# Nanobody substitutions against a DUF5615 domain-containing protein

The target was a DUF5615 domain-containing protein from the unclassified Parcubacteria group.

Target sequence: MLHPLSAKIMSSSTHKTKFLLDENVRIELLRFLKDEGYDATFVRKGATDREVAVLSQQEERVLVTNDQDFSQYKHSDIYAVIWLRTPQNDVSALINSFCSLLDEYSDFAGIMIILRIDMRNAVNLD

Starting nanobody, numbered sequentially along the chain: EVQLLESGGGLVQPGGSLRLSCAASGFTFSRFSMSWVRQAPGKGPEWVSGIGGSGSNTYYAASVKGRFTISRDNSKNTLYLQMNSLRAEDTAVYYCARGGLTQRRINNLPRGQGTLVTVSS

Predicted complex (target, then binder):
Amino acid sequence: MLHPLSAKIMSSSTHKTKFLLDENVRIELLRFLKDEGYDATFVRKGATDREVAVLSQQEERVLVTNDQDFSQYKHSDIYAVIWLRTPQNDVSALINSFCSLLDEYSDFAGIMIILRIDMRNAVNLD
Amino acid sequence: EVQLLESGGGLVQPGGSLRLSCAASGFTFSRFSMSWVRQAPGKGPEWVSGIGGSGSNTYYAASVKGRFTISRDNSKNTLYLQMNSLRAEDTAVYYCARGGLTQRRINNLPRGQGTLVTVSS
Repeated sequence: MLHPLSAKIMSSSTHKTKFLLDENVRIELLRFLKDEGYDATFVRKGATDREVAVLSQQEERVLVTNDQDFSQYKHSDIYAVIWLRTPQNDVSALINSFCSLLDEYSDFAGIMIILRIDMRNAVNLD
Repeated sequence: EVQLLESGGGLVQPGGSLRLSCAASGFTFSRFSMSWVRQAPGKGPEWVSGIGGSGSNTYYAASVKGRFTISRDNSKNTLYLQMNSLRAEDTAVYYCARGGLTQRRINNLPRGQGTLVTVSS
């Protein structure tokens, strides 16, 4: 149970970064992000890639996806991308890699992160 | 390329104070968390403190909490560590590092060449 002060801080200013998880991303990542106090949500079932990109841009949400097709988008079309390249059957690798990423980056606007076990690369979307 | 240049180290008596600085270049400073890591002779690296990109979130190792203050000035691309009430066990080379907001992972962070702090009577 969060302390009242902690909950108040989380609700007002704790994390500016918001996430949008593609439908094939593991639920355990959503749970982790929410437990850490981030605004995170799954895309709706059946959303097209274009609809996902539009939502990312409109709500300034960092898209988290297993799909390399989003690597073709420009910042004018999508806010930011984290392309997961960790083994899909290894939840611990996913969570540990994402924790390490969040320890390094505070702002993802306009970049794509290629996230692997124990390493990551950043590429400009423009 | 990431460049981090520490300064402000020196010889100081126990109970004294020092202010370390780190000049950053080659990356968008405000986008990244920053940290201080120290290494005493013959020991492994020890995370000291971390600060979020905006400067609002700060974290400290138990051994330094209450004595050290991390800060940053994003307009000057500079990270700081104010060290008060220094003790002999604070003697170490102090490194400025990109990332390391908390003490989860501190190996392989981009870091500078370090600045030596010696606390001795």

Every structure and every effect on binding described here came from computation, not experiment.

## CDR3 beside the target helix

The first mutant, R105->H in CDR3, was expected to be a much stronger binder than the start. The arginine had only grazed target S100 and D118, whereas the histidine lay against C99 and S100 on a target helix and hydrogen-bonded to target D103. A compact ring probably suited this surface better than a long, flexible chain. This mutant became the incumbent.

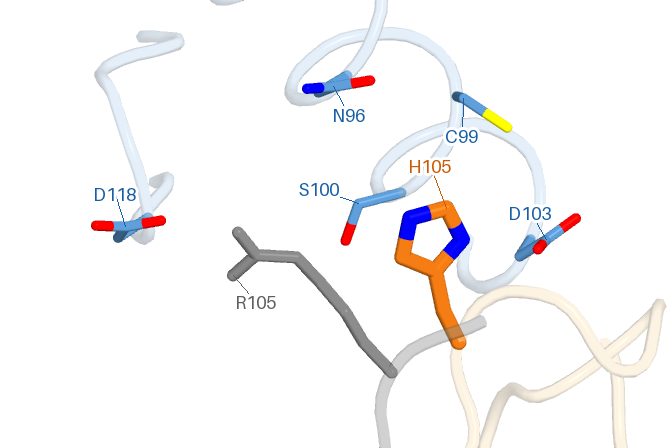
R105->H is shown with target N96, C99, S100, D103 and D118, with the old side chain gray, the new one orange and target residues blue. Here and below, any dashes link polar atoms that lie close in one sampled model; the text counts only contacts that most of the models share.

## CDR1 and CDR2 along the target loops

With G53->P in CDR2, predicted affinity fell sharply. The glycine backbone had hydrogen-bonded to target S106, and the mutant could not be placed reliably on the target. Proline lacks an amide hydrogen and restricts the backbone, either of which might have spoiled this close approach. Glycine stayed.

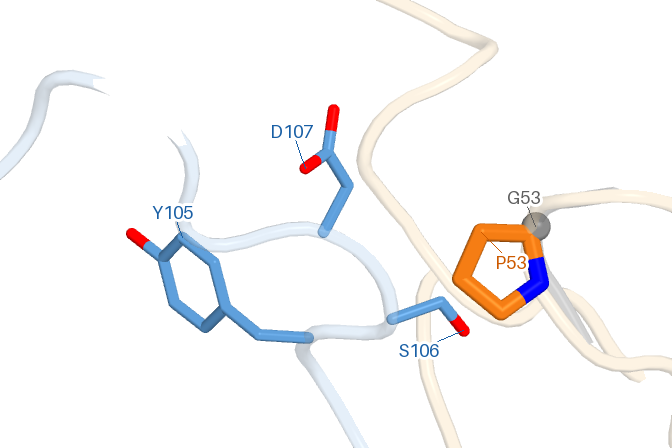
G53->P is laid onto the earlier design's pose beside target Y105, S106 and D107.

The calculation strongly disfavored R31->I in CDR1. The arginine had rested against target Y105, D107 and I111, paired its backbone with those of S106 and D107, and made further hydrogen bonds to the backbone of D107 and A109. No dependable binding geometry emerged for the mutant, which was dropped. Isoleucine could offer a nonpolar surface, but presumably missed the arginine's reach and polar tip.

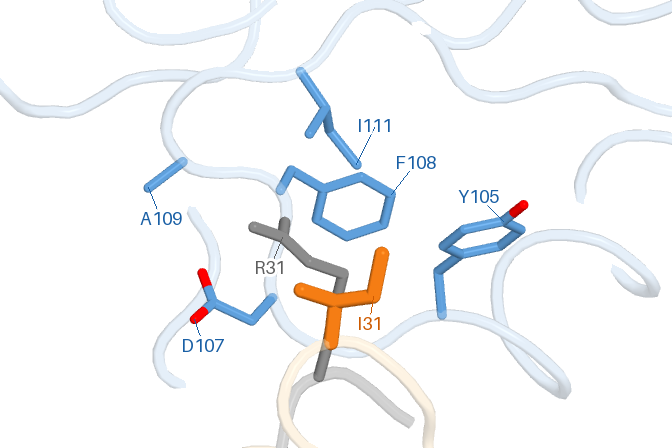
R31->I appears with target Y105, D107, F108, A109 and I111.

Y59->S in CDR2 was predicted to be harmless but brought no gain, so the incumbent stood. The tyrosine had brushed target S11 and H15, and the serine held no lasting contact. The ring seemed to contribute little in this design.

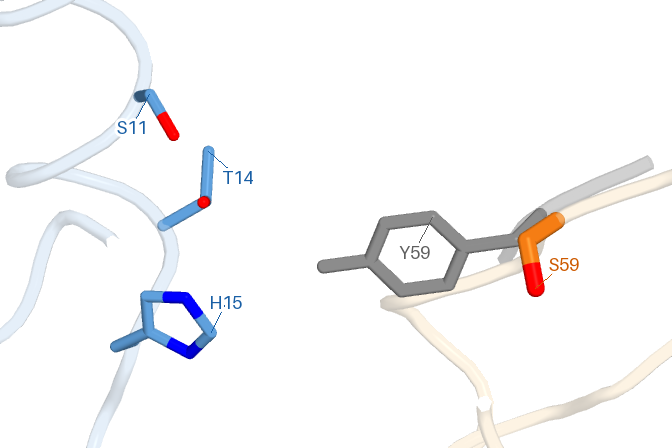
Y59->S is shown near target S11, T14 and H15.

Back in CDR1, the R31->N mutant was expected to be a far weaker binder and was set aside. Its position on the target was uncertain. Asparagine can donate hydrogen bonds, but it is neutral and was probably too short to reach the backbone of target D107 and A109 as arginine had.

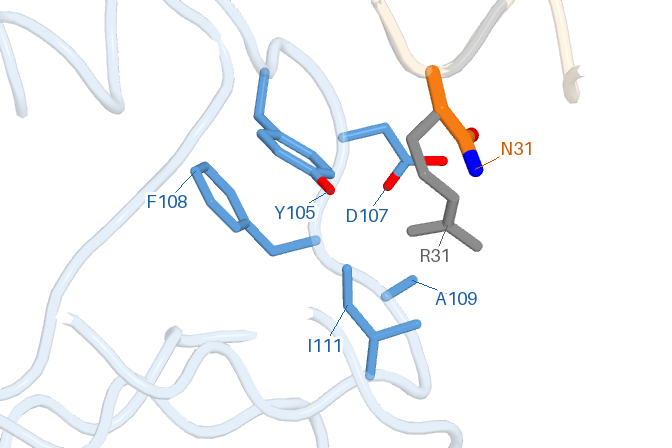
R31->N is overlaid on the earlier pose with target Y105, D107, A109 and I111.

R31->T was predicted to be very harmful too, again without a trustworthy model of the complex. Nonpolar, amide and hydroxyl side chains had now all fared badly, suggesting that this site depended on arginine's combination of length, charge and hydrogen-bond donors. The incumbent kept R31.

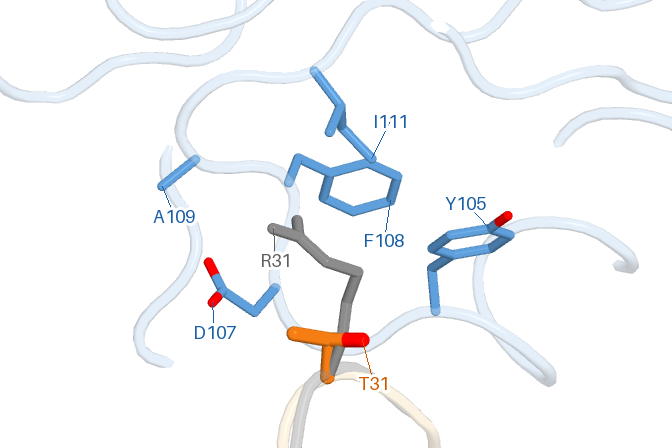
R31->T is placed on the earlier pose next to target Y105, D107, A109 and I111.

## The CDR3 loop and its helix contacts

Predicted affinity rose with Q103->G, and this mutant became the incumbent, with H105 carried along. The glutamine had made no persistent contact, and the glycine only skimmed target D103. Binder H105 also lost its hydrogen bond to that aspartate, so the contacts did not explain the gain. Glycine may have let the loop adopt a less strained shape.

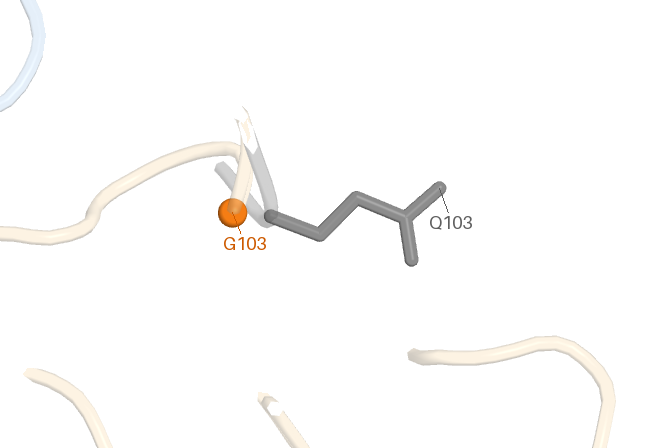
Q103->G is shown with no target residue close enough to draw.

H105->F left predicted affinity about level, and histidine was retained. Phenylalanine covered target C99 and S100 as histidine had and extended to N96, while binder T102 gained a backbone hydrogen bond to target D103. The similar showing of the two rings suggested that flat packing mattered more here than histidine's polarity.

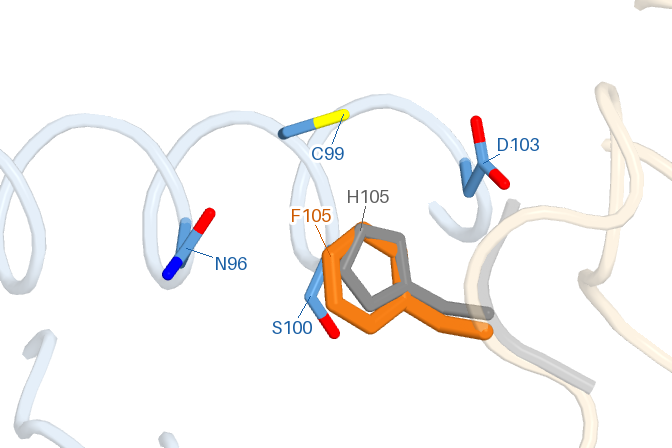
H105->F appears beside target N96, C99, S100 and D103.

The calculation neither favored nor disfavored N107->D, which was not adopted. Neither side chain engaged the target steadily, so the added negative charge probably sat too far from the interface to matter.

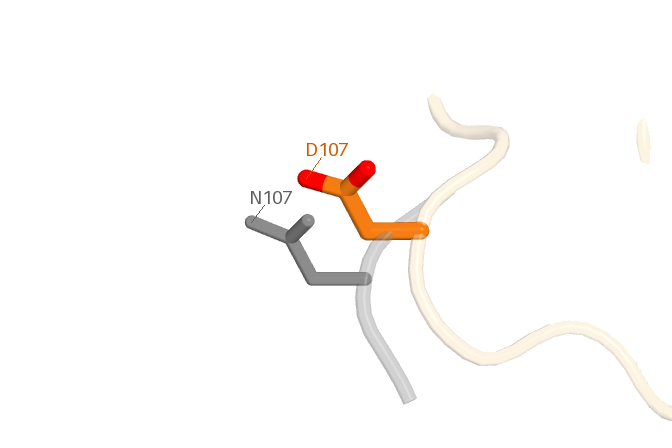
N107->D is shown without target residues, none being within drawing range.

## The CDR2 edge and the CDR3 salt bridges

In CDR2, the N57->R mutant was expected to bind about as well as the incumbent, which stayed. Asparagine had hydrogen-bonded to target H15. Arginine did the same, leaned against that residue, and added hydrogen bonds to target S11 and the backbone of S13. The cost of ordering a long side chain may have offset the new contacts.

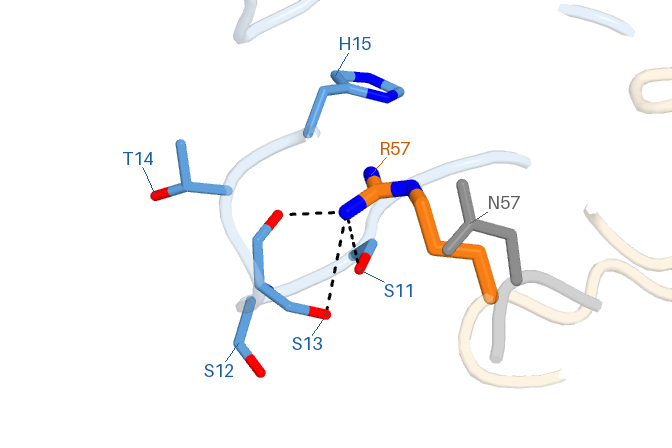
N57->R is drawn with the target stretch from S11 to H15.

R104->K in CDR3 was expected to hurt binding and was not kept. Arginine had formed salt bridges with target E36 and D103 while resting on C99, but lysine made only glancing contact with them. Positive charge alone appeared insufficient, probably because the broad guanidinium group could span both carboxylates in a way that a single amine could not.

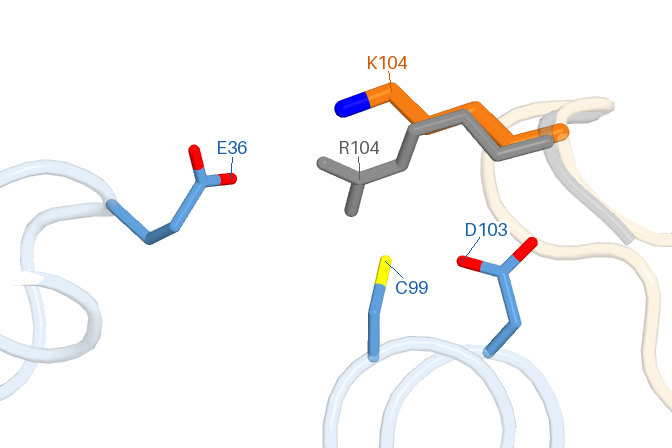
R104->K is shown among target E36, C99 and D103.

T58->N in CDR2 was predicted to be neutral, leaving the incumbent in place. Threonine had no stable partner on the target, and asparagine came just within reach of target M10, as would fit a peripheral position.

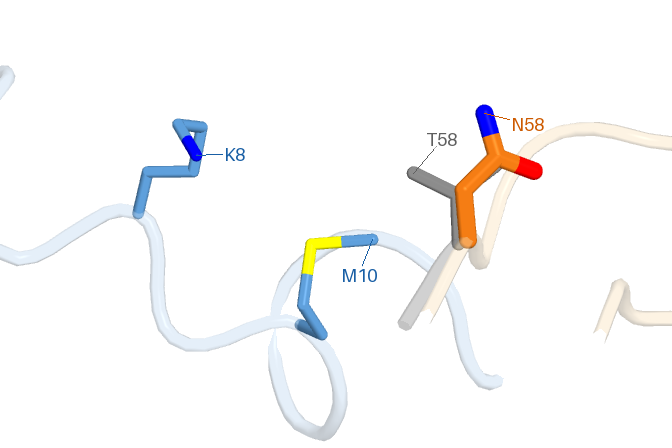
T58->N appears near target K8 and M10.

Predicted affinity hardly moved with N57->K, and asparagine remained. Lysine exchanged the hydrogen bond to target H15 for packing against it, and binder T102 settled against target D103. With asparagine, arginine and lysine all ranking alike, no particular way of touching target H15 seemed essential.

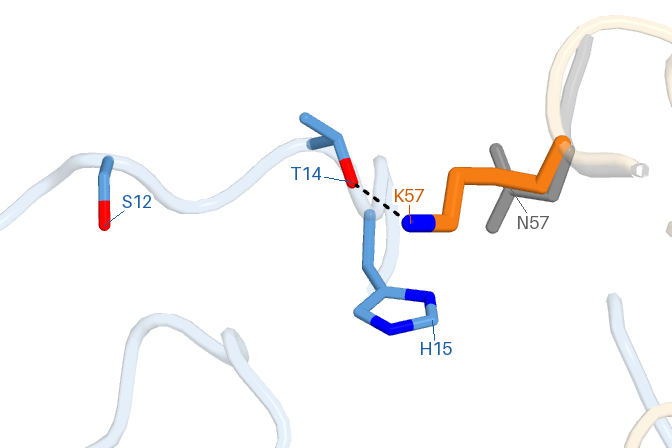
N57->K is drawn alongside target S12, T14 and H15.

## CDR1 and CDR3 around the end of the helix

S33->L in CDR1 was heavily disfavored by the calculation and was discarded. Serine had hydrogen-bonded to target S106 and paired backbones with target E104. Leucine kept the backbone bond and pressed against target D103 through S106, but gave up the bond to S106, and the nanobody shifted. Binder L101 traded its packing on target D103 for a backbone hydrogen bond, binder N57 lost its bond to target H15, and binder R104 lost its salt bridge to target D103. The larger side chain probably pushed the surrounding interface out of place.

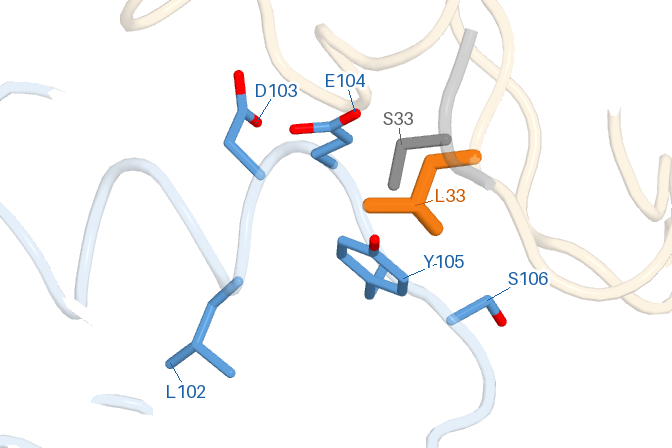
S33->L is shown with target L102, D103, E104, Y105 and S106.

H105->R, which restored the starting residue with G103 now present, lowered predicted affinity, so histidine stayed. Arginine formed a salt bridge with target D118, but the packing on target C99 and S100 disappeared, as did the bridge from binder R104 to target D103. The new charge pair apparently did not repay the loss of those helix contacts.

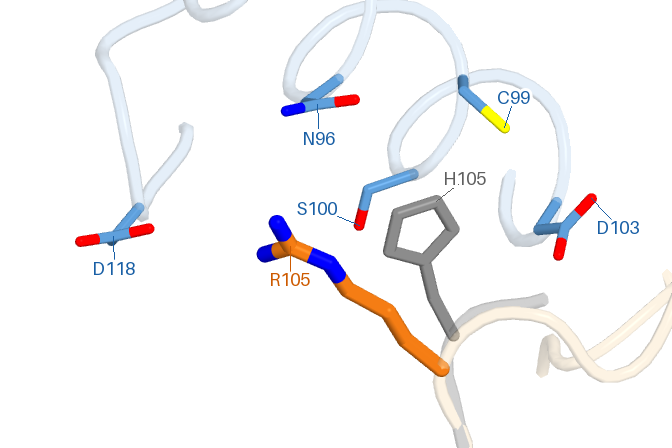
H105->R appears with target N96, C99, S100, D103 and D118.

## The whole interface

The best design overall carried R105->H and Q103->G. It was expected to be a much stronger binder than the start, and its interface was modelled with confidence.

Final nanobody: EVQLLESGGGLVQPGGSLRLSCAASGFTFSRFSMSWVRQAPGKGPEWVSGIGGSGSNTYYAASVKGRFTISRDNSKNTLYLQMNSLRAEDTAVYYCARGGLTGRHINNLPRGQGTLVTVSS

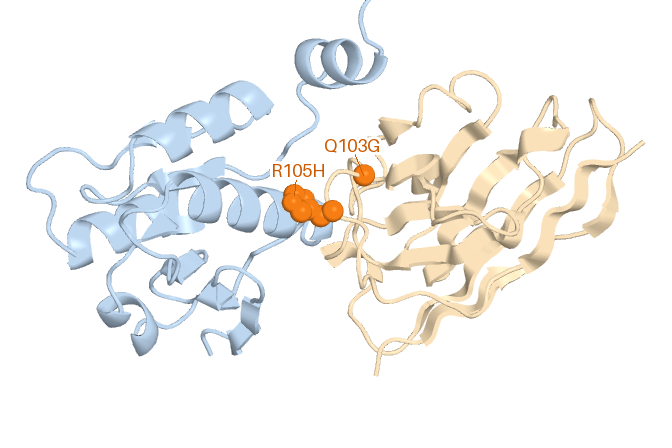
The final complex is shown with the target pale blue, the binder pale orange and the side chains that differ from the start as orange spheres.

The predictions favored a binder that gripped the target helix around C99 to E104 and the loop after it. On the loop side, they preferred arginine at binder position 31 to reach the target backbone, with a small serine at 33 and glycine at 53 to bond with target S106. On the helix, they preferred arginine at binder 104 to bridge target E36 and D103, a histidine or phenylalanine ring at binder 105, and glycine over glutamine at binder 103. Binder F32, R98 and G100 through T102 also held this region, although they were never varied.

The substitutions tried at binder 57, 58, 59 and 107 made little predicted difference, though binder Y59 lay against target I9 in the final model and was not retested there. The calculations argued against shorter side chains at binder 31, bulk at 33, proline at 53, lysine at 104 and arginine at 105.